Client: The target is a Toprim domain-containing protein from a Candidatus Bathyarchaeota archaeon: MKAISALMKEKEEKIQLLMGCLAEETARGIPIVVEGKRDVEALRAMGISGRIIPAKTGRKTFMEVVRELEECETREVILLLDFDRKGREWTRRLERHLEGSGIKPNLYFWNGLLELVWTDVKDVEGLPAYLKNLRAKMGKAEQ

The starting binder is an antibody Fv: VH: QVQLQQPGSELVRPGASVKLSCKASGYSSRAKIIHWVKQRPGQGLEWIGNIITFFGYTNYNEKFKRKATLTVDTSSNTAYMELSSLTSEDSAVYFCTVKVFAYWGQGTSVTVSS VL: DVVMTQTPLSLPVSLGDQASISCRSSQSLLNRDGNNQLHWYLQKPGQSPKLLIYKASNRASGVPDRFSGSGSGTDFTLKISRVEAEDLGVYFCSQIFFTPLTFGGGTKLEIK

Co-folded model of the target and the binder:
């Protein structure tokens, strides 16, 4: 059985690995859909550049989000909505509509993050603080 | 320095399968996006697909979905592409690349011969 | 699929000449951030492609300043101000914006 600090380090590393690959895809120009402005800020703080579309700004409806994504020139969109039940429902609906419009919904990063953090983090906004807390816990466990 | 190591050549029979390897070194991340590219002699380059190593997430060019299977062995930091039901049209050099075509392996020359 | 058309197919030059290679995309490669998702490569005989220019106009590390890239949207140009013997080979463009990723057919730079 691994020590507690080793398990925390492994989780922190997996999140960083996934974010590095996300950064590479967005640098290619693939847009990311998140829920709100704070999620955009969190991704920027983690080094993600490129187009990030907040879905729930200015009282946007589901169909207004869909139209905005249909106007994207790419045929692929990365979905990084909330990890809770409402976010999962939105993700499923958006996935179906994008596929029907010939736009590939990329859920790889959402699924990967969900598997790693879902018990502790509700949204992308919470990731930077979660990582900071995880590192602090690793420091205490080693003392 | 990033290096992608590929075997130089593979001689295979029609109808068989071949599994090509791409081993990364000098790359600090255990996860990377490895793309595979086909080049037939005297012809251009064709993108086959990619895999995010460590996690095993794949994306394929529709043209190659029934021809190529991308996998990864995370313990050895090695990506694989299996080509199935080989024909003479599969005779080509196959490259692996990272950083969206920034760094290329030396390529594996596959020859399909009866 | 996005078609990448390169011209000319073959470009004979004398050493020291300026060379110009065109790449045209069937769809705009300019993203909303103002970046053109187009790269240029040189492949010498028996070697793998080597990146020269990324995002239409940025020289990769170690690439001499005699190489320059320009253009936006659908029309792109690679220029070599003074061709040297080491510059001979086949030049490719690629678009990395649309899936599937696609390449131009190549331009062979060769001695007259």

What is the site like?

Consultant: It is mostly helical. The heavy chain (HC) covers target Leu17, Leu18, Cys21 and Tyr108, while the light chain (LC) gathers around target Arg28 and reaches a loop at Glu73 and Thr74. Binder residues carry HC or LC, numbered sequentially along each chain; all others are the target's. Nothing here is measured: every structure and effect is predicted.

Client: Does HC Ala31Pro with HC Lys32Thr leave affinity intact?

Consultant: No, predicted affinity drops sharply. HC Ala31 rests against Leu17, and HC Lys32 only grazes Cys21. The variant has no reliable placement, so its contacts are unknown. Proline may distort the loop, but the swaps are not separated.

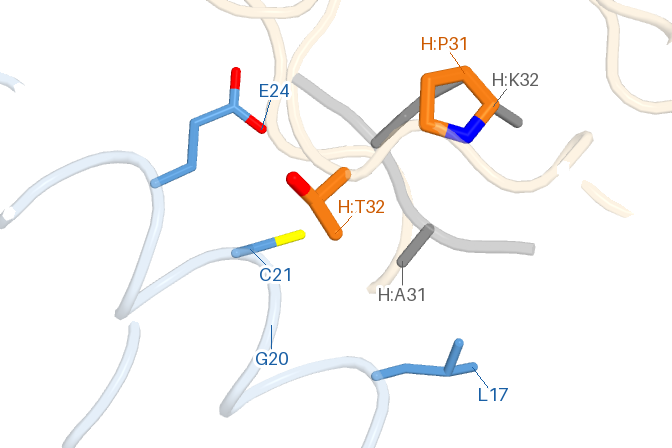
HC Ala31Pro and HC Lys32Thr overlaid on the parent's pose, old side chains gray and new orange, with target Leu17, Gly20, Cys21 and Glu24 blue. Each close-up shows one of several predicted models, with close polar atoms joined by dashes; the text follows the consensus of the predictions, so the two can differ.

Client: Gain, loss or no change from HC Phe54Val with LC Lys55Tyr?

Consultant: A large predicted loss. HC Phe54 lies against Lys14 and Leu17, whereas LC Lys55 has no lasting contact. The variant fails to dock convincingly, leaving the cause open.

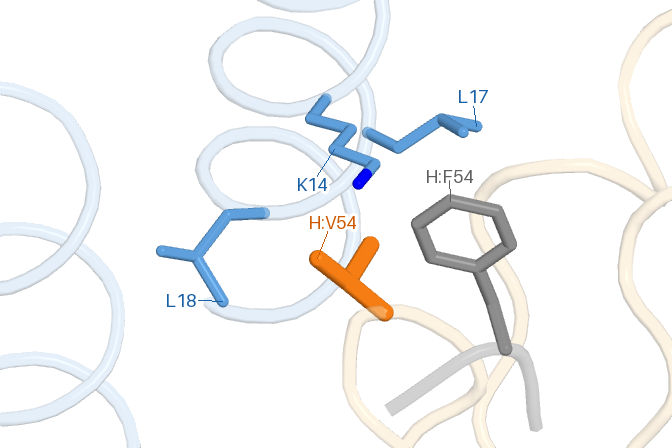
HC Phe54Val beside target Lys14, Leu17 and Leu18.

Client: What would you expect HC Lys32Thr with LC Gln37Lys to do to binding strength?

Consultant: Probably weaken it greatly. LC Gln37 leans on Arg28 in the parent, but the variant's position is too uncertain for contacts to explain the loss.

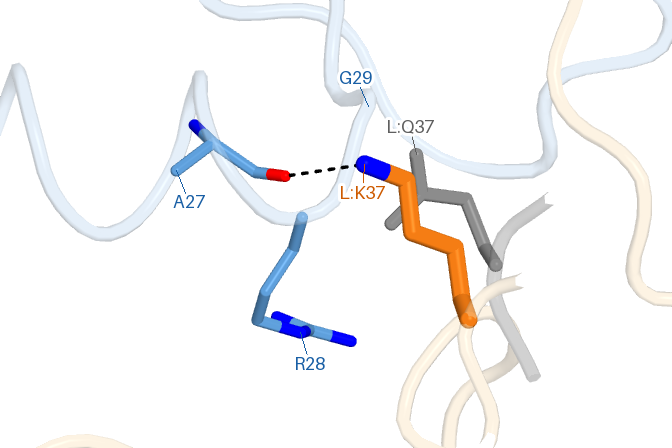
LC Gln37Lys beside target Ala27, Arg28 and Gly29.

Client: Would LC Phe98Asp with LC Leu101Asp compromise the binder's hold?

Consultant: Yes, the predicted hold suffers badly, with no credible bound arrangement. LC Phe98 covers Glu73 and Thr74, and LC Leu101 meets Arg28. Two aspartates remove hydrophobic surface, and one may be repelled by Glu73.

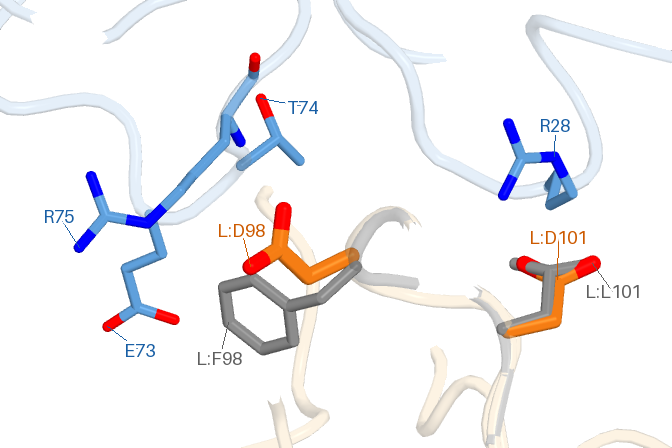
LC Phe98Asp and LC Leu101Asp overlaid on the parent's pose, near target Arg28, Glu73 and Thr74.

Client: Does HC Lys32Thr with HC Phe54Val make the binder less effective?

Consultant: No, it is predicted to be more effective. HC Thr32 hydrogen-bonds to Glu24, and HC Val54 adds Leu18 to its contacts with Lys14 and Leu17. Neighbouring HC Phe55 trades Leu17 for Gly112, Glu115 and Leu116, while HC Ala31 loses Leu17 and HC Ile52 loses Phe109. The smaller side chains may let the loops settle closer to the helices. Both swaps featured in earlier losses, so their partners evidently matter. This variant becomes the parent.

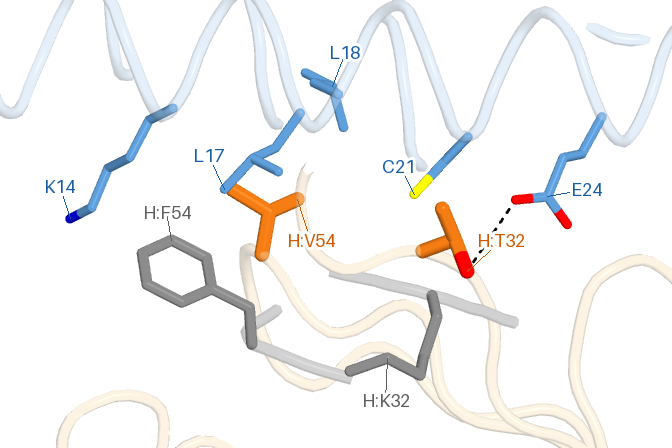
HC Lys32Thr and HC Phe54Val with target Lys14, Leu17, Leu18, Cys21 and Glu24.

Client: Does affinity stay intact with HC Arg30Val?

Consultant: No, computed affinity drops. Either side chain touches Leu17, but HC Val54 loses Leu18 and LC Arg32 loses a salt bridge to Glu71. That suggests a shift across the interface.

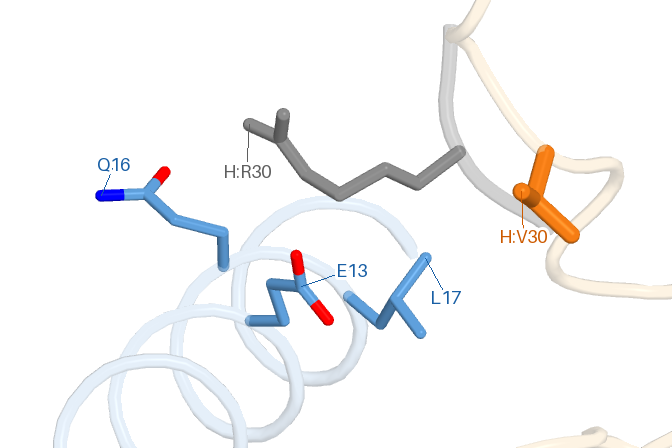
HC Arg30Val near target Glu13, Gln16 and Leu17.

Client: Is HC Phe55Leu with HC Tyr57Ile a gain, a loss or neither?

Consultant: A heavy predicted loss, with no dependable docking. HC Phe55 fits among Leu18, Gly112, Glu115 and Leu116, and HC Tyr57 lies on Tyr108. Smaller, branched side chains probably cannot replace those broad rings, though either swap could dominate.

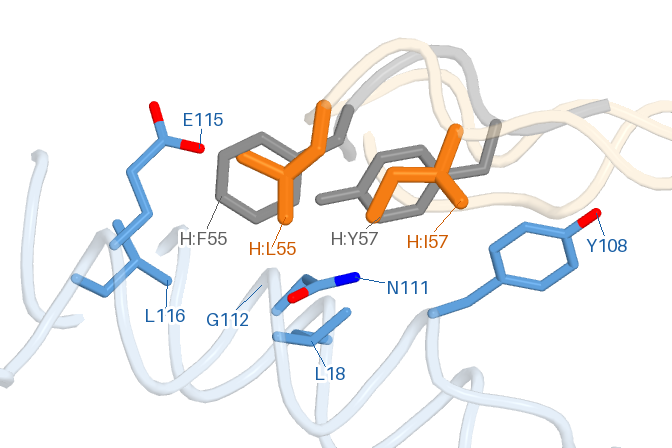
HC Phe55Leu and HC Tyr57Ile with target Leu18, Tyr108, Gly112, Glu115 and Leu116.

Client: What should LC Ile96Val with LC Leu101Ile do to binding, if anything?

Consultant: I expect it to weaken severely. LC Ile96 presses against Arg28 and hydrogen-bonds to it through the backbone, while LC Leu101 only brushes it in this parent. The variant cannot be placed reliably. Both swaps are conservative, so exact shape may matter here.

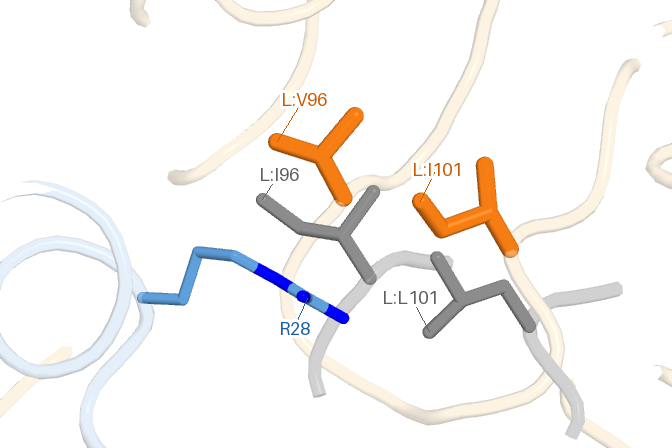
LC Ile96Val and LC Leu101Ile around target Arg28.

Client: Would HC Ile52Met with HC Val100Ile likely loosen the hold?

Consultant: Unlikely; the modelled hold tightens. HC Met52 keeps the isoleucine's contacts with Cys21 and Tyr108 and adds Glu25 and Phe109, plausibly because it is longer and more flexible. HC Ile100 meets Arg28 as the valine does, and LC Thr99 gains a hydrogen bond to that arginine. Neither swap can take sole credit, and both pass into the parent.

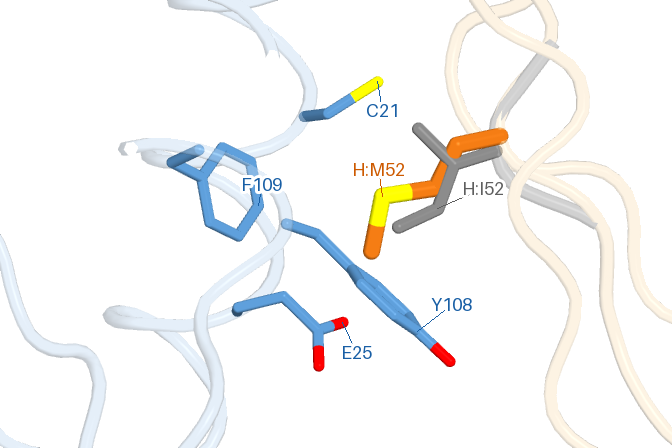
HC Ile52Met among target Cys21, Glu25, Tyr108 and Phe109.

Client: Does LC Gln37Lys alone render the binder less effective?

Consultant: No, more effective, by prediction. Like the glutamine, LC Lys37 hydrogen-bonds to the backbone of Ala27 and lies against Arg28. The additions are nearby, with LC Ile96 against Arg28 and LC Phe97 against Gly29, suggesting better seating of the light chain. The same swap fares badly with HC Lys32Thr on the starting binder, so its benefit seems to depend on the other heavy-chain changes. It joins the parent.

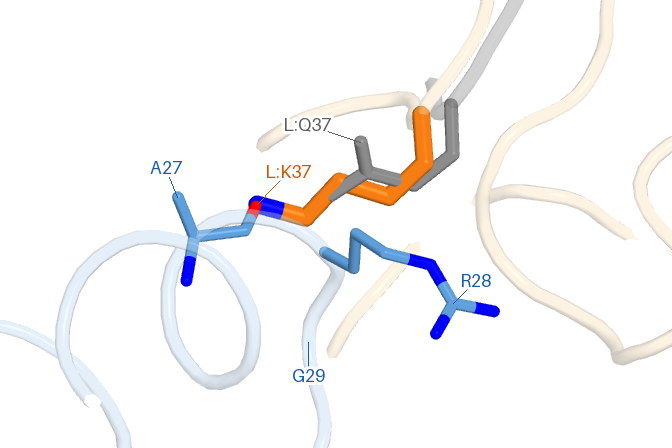
LC Gln37Lys with target Ala27, Arg28 and Gly29.

Client: Does HC Val54Met preserve affinity?

Consultant: No, predicted affinity falls. Methionine touches the same Lys14, Leu17 and Leu18, but HC Phe55 loses Leu116. The longer side chain may nudge its neighbour out of place.

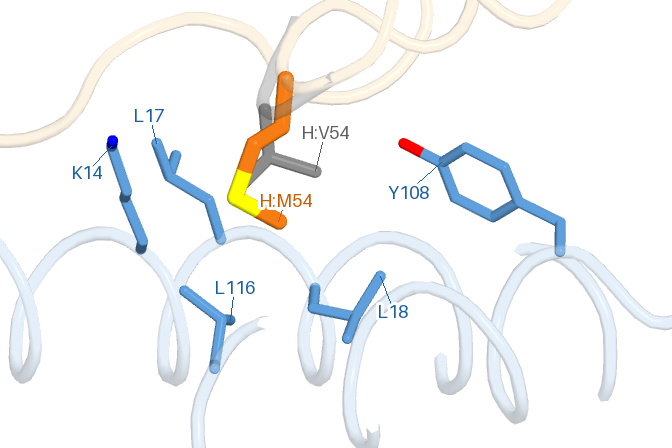
HC Val54Met near target Lys14, Leu17, Leu18 and Leu116.

Client: Gain, loss or no change from HC Phe55Tyr with LC Phe97Leu?

Consultant: Essentially no predicted change. HC Tyr55 gives up Leu116 but gains contact and a backbone hydrogen bond with Tyr108. LC Leu97 keeps Gly29 and Thr74 while losing Glu73. These exchanges may balance, and the parent stays.

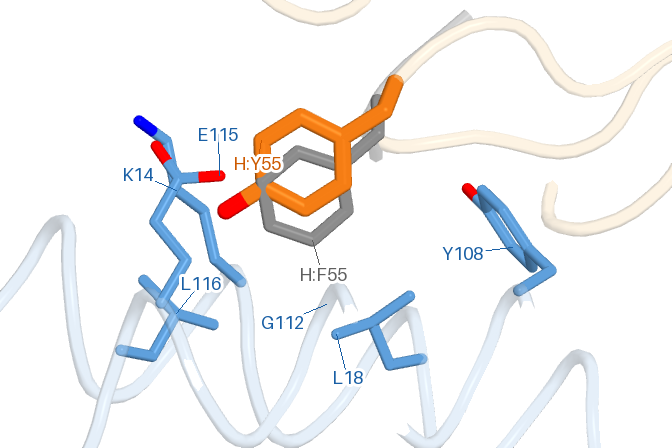
HC Phe55Tyr among target Leu18, Tyr108, Gly112, Glu115 and Leu116.

Client: How would you expect LC Arg32Lys with LC Lys37Arg to affect binding strength?

Consultant: Probably hardly at all. LC Lys32 lacks the arginine's salt bridges to Glu71 and Glu73 and stays near the positive charge of Arg51. LC Arg37 hydrogen-bonds to the backbone of Arg28 as well as Ala27, which may compensate. Neither swap is kept.

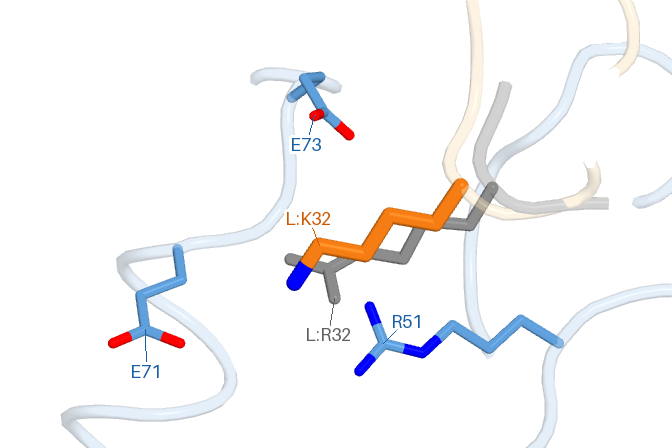
LC Arg32Lys near target Arg51, Glu71 and Glu73.

Client: Is HC Asn59Arg likely to compromise the hold?

Consultant: Unlikely; the predicted hold stays about the same. A hydrogen bond to Lys104 gives way to salt bridges with Glu25 and Glu76, and LC Phe98 and LC Leu101 gain contacts with Arg28. However, the new charge sits near Arg28 and Lys104, where repulsion may cancel the benefit. The parent is unchanged.

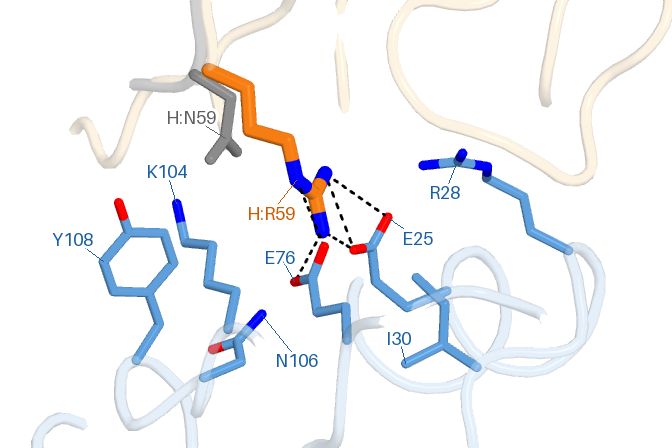
HC Asn59Arg among target Glu25, Arg28, Glu76 and Lys104.

Client: Does HC Thr32Asn with HC Met52Ile make binding less effective?

Consultant: Yes, less effective in the prediction. HC Asn32 keeps the hydrogen bond to Glu24 but loses Leu17. HC Ile52 retains only Cys21, giving up Glu25, Tyr108 and Phe109. Thinner packing at either position could be responsible.

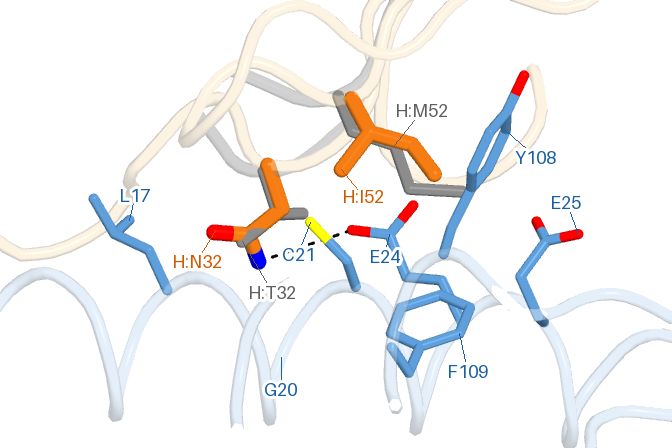
HC Thr32Asn and HC Met52Ile with target Leu17, Cys21, Glu24, Glu25, Tyr108 and Phe109.

Client: Which design comes out best overall?

Consultant: The current parent, carrying HC Lys32Thr, HC Ile52Met, HC Phe54Val, HC Val100Ile and LC Gln37Lys. It is predicted to bind far better than the start, with a confidently modelled interface: VH: QVQLQQPGSELVRPGASVKLSCKASGYSSRATIIHWVKQRPGQGLEWIGNIMTVFGYTNYNEKFKRKATLTVDTSSNTAYMELSSLTSEDSAVYFCTVKIFAYWGQGTSVTVSS VL: DVVMTQTPLSLPVSLGDQASISCRSSQSLLNRDGNNKLHWYLQKPGQSPKLLIYKASNRASGVPDRFSGSGSGTDFTLKISRVEAEDLGVYFCSQIFFTPLTFGGGTKLEIK

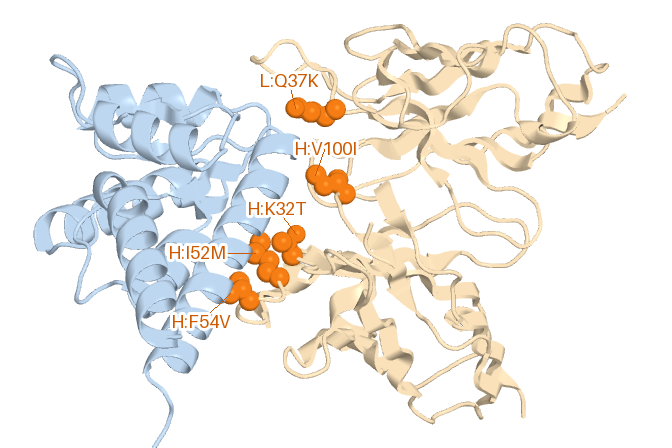
The whole final complex, target pale blue and binder pale orange, with side chains that differ from the start as orange spheres.

Client: What does this target want from a binder?

Consultant: Along the helices, the predictions favor close fit: small, polar HC Thr32 at Glu24, flexible HC Met52 reaching Tyr108 and Phe109, compact HC Val54 at Leu17 and Leu18, and aromatic rings at HC positions 55 and 57. Around Arg28, they favor hydrophobic HC Ile100 and LC Ile96, with hydrogen bonds from LC Lys37 and LC Thr99. Much of this rests on paired swaps.

They argue against valine at HC position 30, methionine at HC position 54, and removing both of those rings. Paired aspartates at LC positions 98 and 101 fare badly, as does even modest reshaping of LC positions 96 and 101 together. Extra salt bridges appear to offer little where the target mixes positive and negative charges.